# Nanobody mutations against a COQ10 START domain protein

The target is the coenzyme Q-binding protein COQ10 START domain-containing protein from Saccharomycetales.

Target sequence: MLKSAGRPRALHLSGLLRQSEQSYTLTKKFNHPQYLMYQLISQVDKYHEFIPYCTESFVRARDDHGQPLVAGLRVGFQQFDEEFTCDLQCKQPELIVARSITHSLFKFLETRWTVHTLDDEHCKAVLNLRYEFKNELYNQLSSFFATKVANLMFRSFEKRAFEVAQGKLSDN

Starting nanobody, numbered sequentially rather than by an antibody scheme: QVQLQESGGGLVQAGGSLRLSCVASGRIFDFFVMVWFRQAPGKERKFVAAILDDETDYAESVKGRFTISRDNAKNTVHLQMNSLKPEDTAVYYCHSAGFFVRVSYWGKGTQVTVSS

Computed backbone of the complex, before any changes:
Amino acid sequence: MLKSAGRPRALHLSGLLRQSEQSYTLTKKFNHPQYLMYQLISQVDKYHEFIPYCTESFVRARDDHGQPLVAGLRVGFQQFDEEFTCDLQCKQPELIVARSITHSLFKFLETRWTVHTLDDEHCKAVLNLRYEFKNELYNQLSSFFATKVANLMFRSFEKRAFEVAQGKLSDN
Amino acid sequence: QVQLQESGGGLVQAGGSLRLSCVASGRIFDFFVMVWFRQAPGKERKFVAAILDDETDYAESVKGRFTISRDNAKNTVHLQMNSLKPEDTAVYYCHSAGFFVRVSYWGKGTQVTVSS
């Protein structure tokens, strides 16, 4: 089970729970090197290949080193969907920050991924989520959102990393 | 379209129990949270309990007395209310909301009255 440093008890103690802005930090150790996990997290245009409910994903602008500057994805189920477009700041191989440009559900949404090398075959990824929903009832249920997103993303990246390491995503 | 229908409300003496049900007419998305709210006369609607997958949360005033559960096969959410107090008197509403899509649904509510 994932450990979360941003659970409501911590926010309650600091008084941050009484503000509408939510902040959660979730951490996962991966049995894969830093460069691989950074690559998977930064390749937003491939998210539709392995992230559940992601029906489209794209990168619209890249910097001189090929890192994404503007990216987005579409999350959907049957006749319902939402598009999320973000500005990104990437510092290969350790940092990916995304800030929402389009806000259908959020006043703002920021994700910050930091990837730390533990050794040649292991790394630690830290996901910091900062957001405020437009609907205050959703802010009340904020921990469900953070937990669901983090679990989905961590499991998806882990599975994808395993497939890449096994060569299943290269031409056979 | 999804419609939510609550049932199970009624009049009960303090210390008693009631079980509320909320049946959804239509498919609920995996990322939809199911929530019970209540509204006492002259007061704002207040959170009672929520469930998403295996995760649950409760208002402090009902912890240990109320249990939320979900039967996915019947598209139904339940609220088991034990050790009821007069302060629990309210209209109870079932709510469903998606975190990734701007869709939510409210039921019509069911009255719970707890007498002394």

Every structure and binding outcome described here is computed, not measured.

## F31D/R102G

The binder's F31, in CDR1, rests against target Y53. R102, in CDR3, forms a salt bridge and a backbone hydrogen bond with target E82 and touches target S104 and L105. With both replaced, predicted binding is essentially unchanged, and the starting sequence remains the working design.

The pose shifts. D31 hydrogen-bonds to target Y53, G102 makes little contact, and binder S104 gains a hydrogen bond to target Y138. These gains may offset the lost salt bridge.

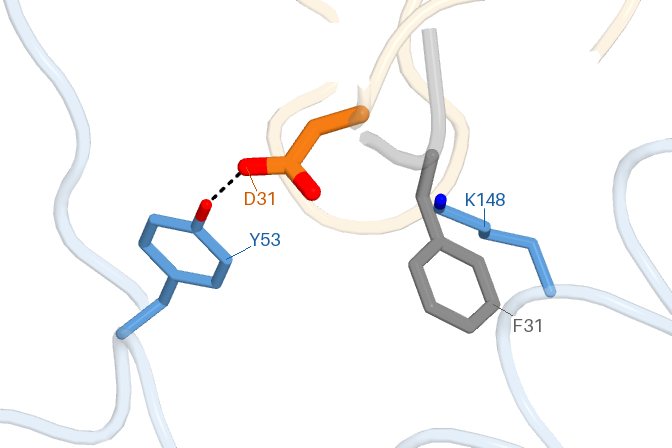
F31D near target Y53 and K148, with the old binder laid onto the new pose, the old side chain gray, the new one orange and target residues blue. Throughout, dashed lines are the polar contacts of just the one model drawn; some don't hold up in repeat predictions, and the text doesn't count them.

## F99S

F99 in CDR3 lies against L141, F144 and F145 on a target helix. The serine mutant ranks far worse and is dropped.

It has no reliable pose from which to read contacts. A small polar side chain probably cannot replace the ring on this hydrophobic surface.

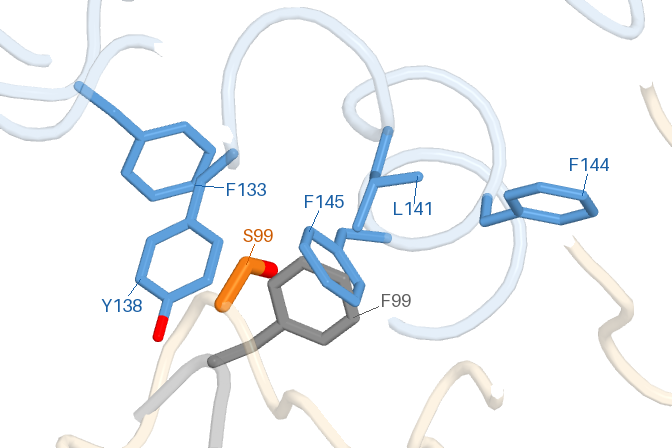
F99S with target F133, Y138, L141, F144 and F145.

## A97P

A97, near the start of CDR3, touches target Y138. Proline reduces predicted binding and is not kept.

The binder cannot be placed with confidence. Proline restricts the backbone and removes an amide hydrogen, which may distort the base of the loop.

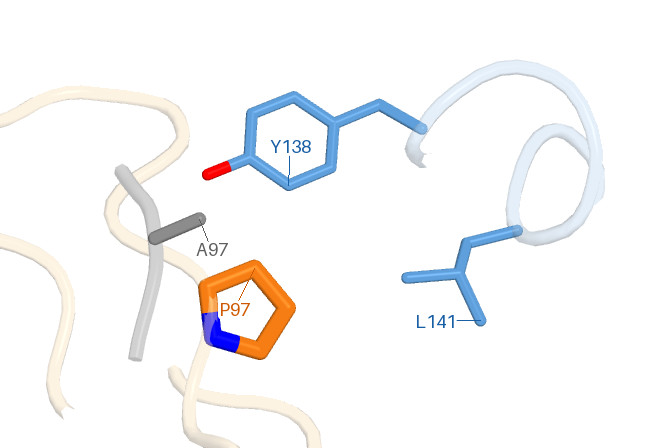
A97P beside target Y138 and L141.

## A97V

The same alanine, against target Y138, becomes valine. Predicted binding is improved, and A97V enters the working design.

V97 still meets target Y138, and binder F29 adds a contact with target Q78. Valine plausibly fills the space beside the tyrosine more fully, without proline's backbone constraints.

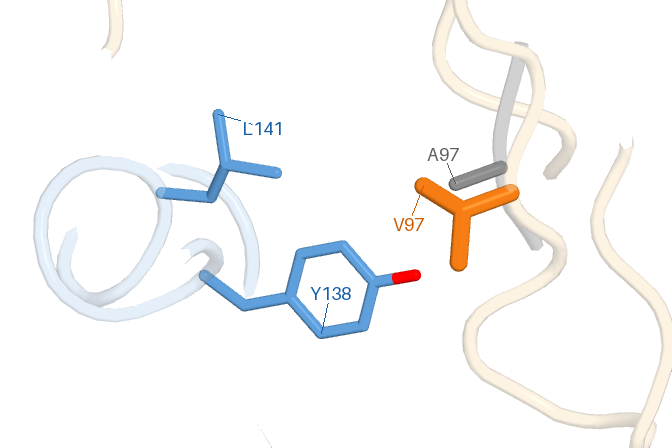
A97V beside target Y138 and L141.

## F29V/F100L

F29 in CDR1 contacts target F77, Q78 and F80, while F100 in CDR3 contacts target V75 and V149. Exchanging both rings for aliphatic side chains gives a mutant that ranks worse, so both phenylalanines stay.

V29 reaches only target F77, and L100 only target V75. Less hydrophobic coverage is the likely cost, though this pair alone cannot show which mutation matters.

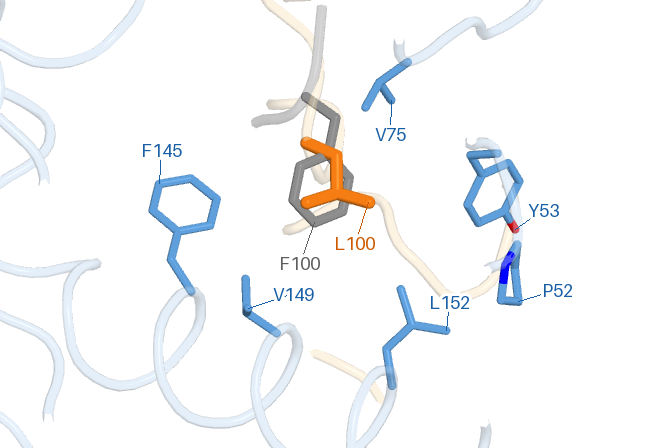
F100L among target Y53, V75, F145, V149 and L152.

## L52F

L52 in CDR2 sits against target F144 and K148. With phenylalanine here, predicted binding is reduced, and leucine is retained.

F52 keeps both partners and adds a backbone hydrogen bond to target K148. CDR1 gains backbone hydrogen bonds too, but its F29 loses target F77 and Q78. The larger ring may alter how the binder sits, at a cost the new bonds do not repay.

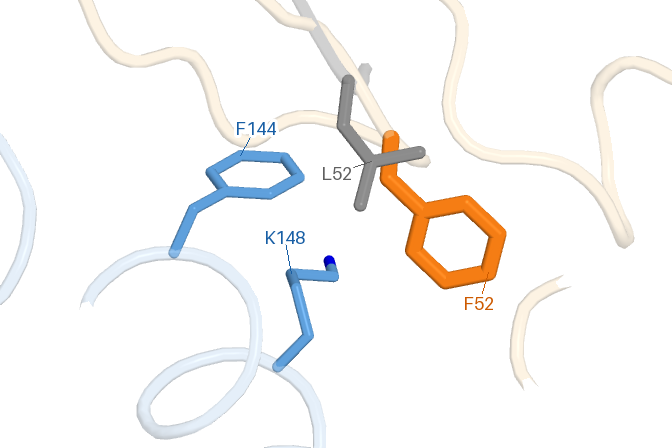
L52F against target F144 and K148.

## D57Q

In the working design, D57 of CDR2 only grazes target Q140. The glutamine mutant ranks about the same and is not adopted.

Q57 reaches target F144, and binder V33 and F99 gain hydrophobic contacts. Losses elsewhere, including the hydrogen bond from binder H95 to target Y138, may cancel the benefit.

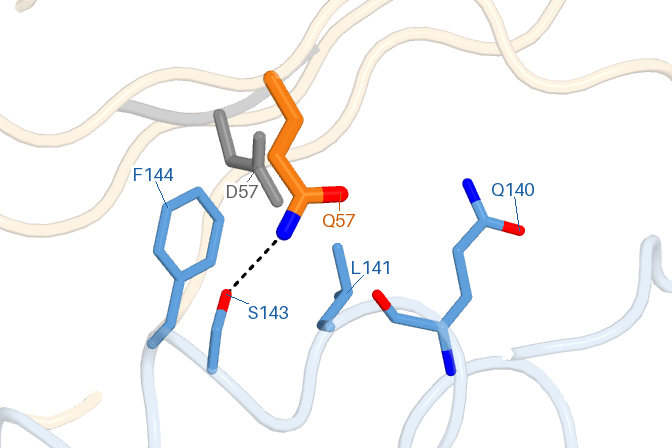
D57Q near target Q140, L141, S143 and F144.

## G98N/R102G

Both positions lie in CDR3. G98 brushes target L105, and R102 forms a salt bridge with target E82 while touching target S104. This mutant ranks better and becomes the working design, with A97V retained.

N98 makes hardly any contact, but the backbones of G102 and F100 now hydrogen-bond to target S104 and H103, respectively. Binder F99 gains target Y138, and binder V101 gains target G76. Moving the flexible glycine along the loop may let CDR3 settle more closely, but neither mutation can be credited alone.

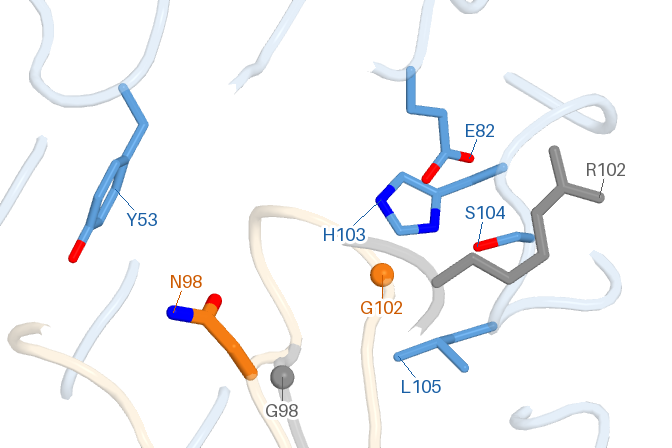
G98N/R102G with target Y53, E82, H103, S104 and L105.

## D53Y/V101I

D53 in CDR2 forms a salt bridge with target K148, and V101 in CDR3 touches target G76 and F77. Together the mutations reduce predicted binding, and neither is carried forward.

Y53 scarcely reaches the lysine, while I101 lies against target V75 and F77. The lost charge pair is a likely cause, although the larger isoleucine may contribute.

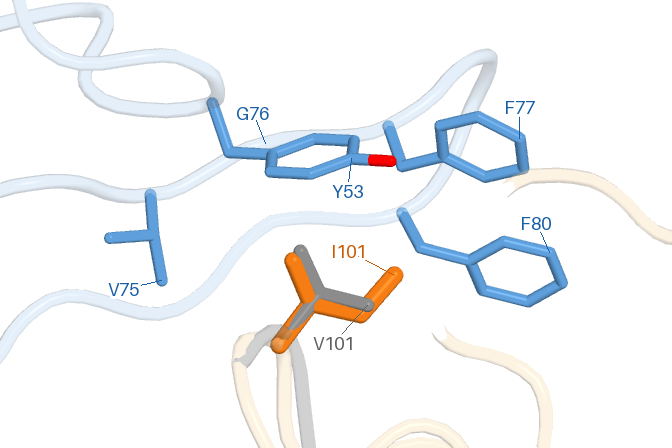
V101I among target Y53, V75, G76, F77 and F80.

## D30S/D53A

D30 in CDR1 has no stable partner, whereas D53 pairs with target K148. The mutant lacking both aspartates ranks worse and is set aside.

S30 just brushes target Y53, and A53 makes no lasting contact. Binder E55 takes over the salt bridge, but binder A50 loses target F144 and binder F100 loses its bond to target H103. This again suggests that D53 is useful, without isolating it.

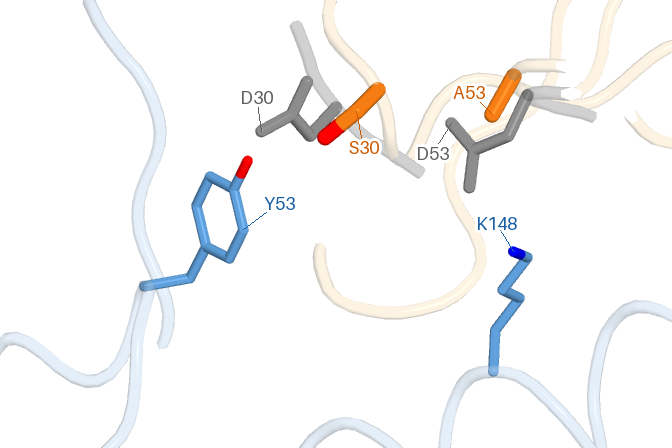
D30S/D53A near target Y53 and K148.

## F32E

F32 in CDR1 leans on target F77. Glutamate leaves predicted binding about unchanged, and the working design keeps F32.

E32 has no consistent contact. In CDR3, F100 gains target V75 as V101 loses target G76. The ring at position 32 appears dispensable.

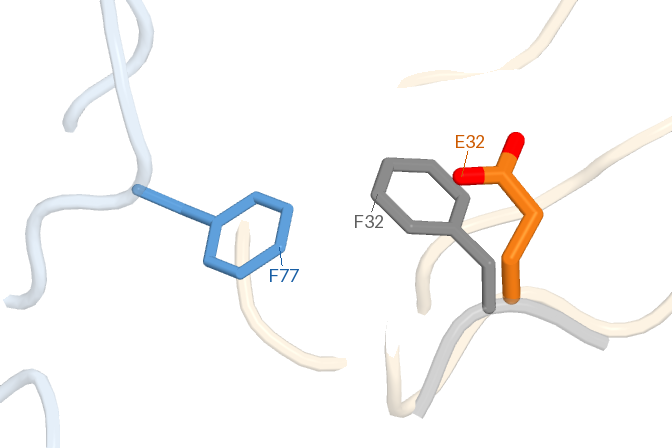
F32E beside target F77.

## G102Y

The backbone of G102 in CDR3 hydrogen-bonds to target S104. Predicted binding is reduced with tyrosine, so glycine stays.

Y102 lies against target S104 and L105, but the loop's backbone bonds to target S104 and H103 disappear. Glycine may permit a loop shape that a large side chain disfavors.

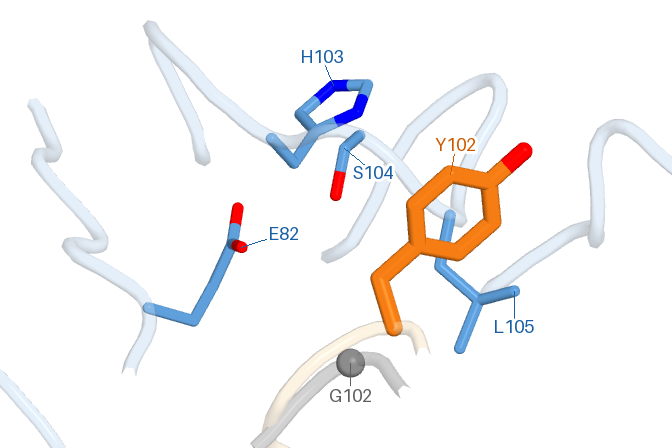
G102Y with target E82, H103, S104 and L105.

## D30I

D30, without a steady contact in CDR1, becomes isoleucine. The mutant ranks about level with the working design and is not kept.

I30 meets target Y53, and binder F29 and F99 gain aromatic partners. Possibly balancing this, binder F32 leaves target F77, the bond to target H103 is lost, and binder E44 approaches the like-charged target E136.

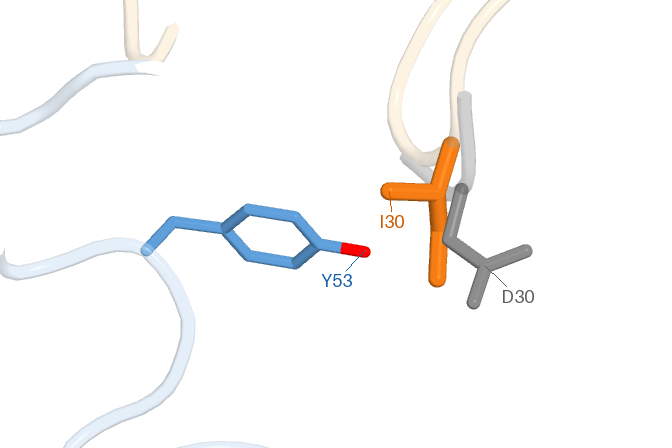
D30I beside target Y53.

## L52V

L52 in CDR2, touching target F144 and K148, is shortened to valine. Predicted binding is effectively unchanged, and leucine remains.

V52 holds target F144 but no longer reaches K148, suggesting that contact with the lysine from this position adds little.

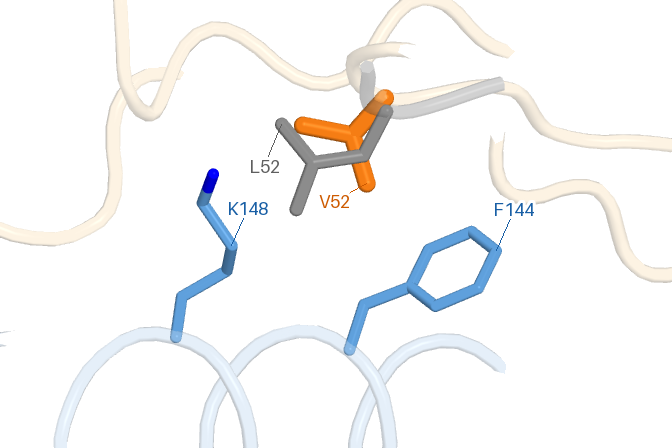
L52V near target F144 and K148.

## D57N/F99H

D57 in CDR2 now hydrogen-bonds to target Q140 and touches target F144. F99 in CDR3 nestles among target L105, F133, Y138, L141 and F145. The double mutant ranks worse and is discarded.

N57 keeps both partners, bonding to the backbone of target Q140. H99 loses target F145, and CDR3 also lets go of target H103 and G76. A smaller, more polar ring in a hydrophobic pocket is the likelier cause, consistent with F99S, though D57N is not tested alone.

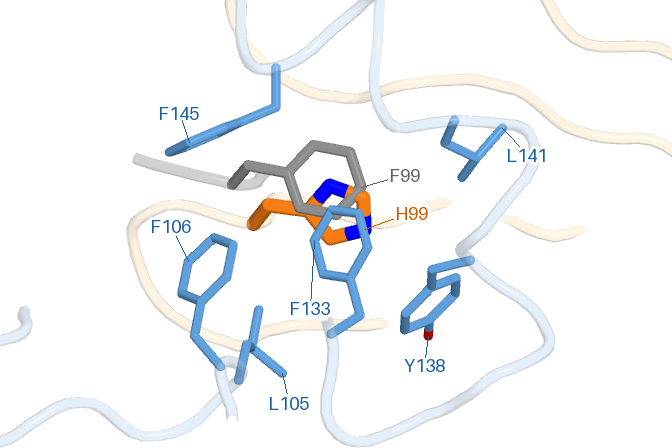
F99H among target L105, F106, F133, Y138, L141 and F145.

## F29V

F29 in CDR1, which contacts target F77 and Q78, is now mutated on its own. Predicted binding is roughly unchanged, and the working design stays as it is.

V29 only skims target F77, while binder D30 gains packing and a hydrogen bond with target Y53. This points toward F100L as the cost in F29V/F100L, although CDR3 has changed since that comparison.

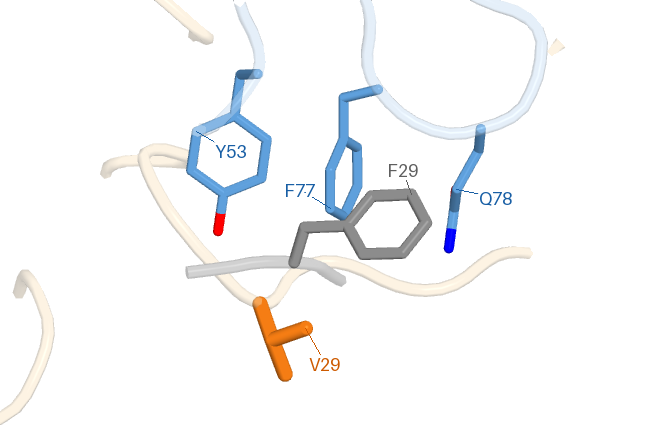
F29V near target Y53, F77 and Q78.

## L52Q

L52 in CDR2, against target F144 and K148, becomes glutamine. Predicted binding is improved, and the mutation joins the working design.

Q52 keeps only target F144, and binder F99 adds target F106. Valine also gives up the lysine, so that loss alone does not explain the gain. A flexible side chain with a polar tip may suit this border between aromatic and charged residues better than leucine, valine or phenylalanine.

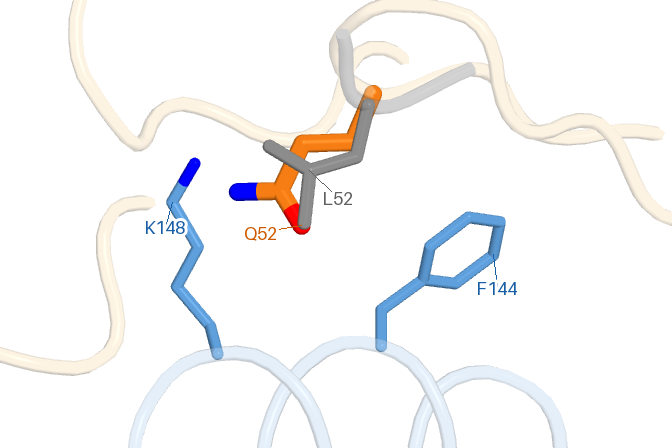
L52Q near target F144 and K148.

## L52Q/A97V/G98N/R102G

The best design overall carries these four mutations. It ranks far better than the starting nanobody, and its interface is predicted with confidence.

Final sequence: QVQLQESGGGLVQAGGSLRLSCVASGRIFDFFVMVWFRQAPGKERKFVAAIQDDETDYAESVKGRFTISRDNAKNTVHLQMNSLKPEDTAVYYCHSVNFFVGVSYWGKGTQVTVSS

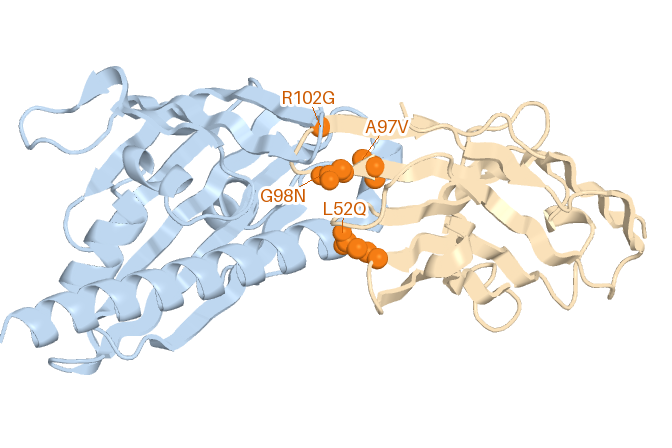
The final complex, with the target pale blue, the binder pale orange and the side chains that differ from the start as orange spheres.

## What the target wants from a binder

The predictions favor hydrophobic coverage of the target helix bearing L137, Y138, L141, F144 and F145. Binder F99 is the clearest anchor, reaching from this helix to target L105, F106 and F133. Valine is preferred at binder position 97, against target Y138. Framework residues V35, F37, F47 and W106 also cover the helix, though none is tested by mutation.

Elsewhere in CDR3, the predictions favor N98 together with G102, whose backbone bonds to target S104, and probably an aromatic residue at position 100. In CDR2 they favor glutamine at 52 against target F144 and, judging from double mutants, aspartate at 53 opposite target K148. Binder positions 29, 30, 32 and 57 tolerate the single substitutions tried.

The predictions disfavor serine, and probably histidine, at binder position 99, proline at 97, and bulky aromatic rings at 52 or 102, even where those rings bring new contacts.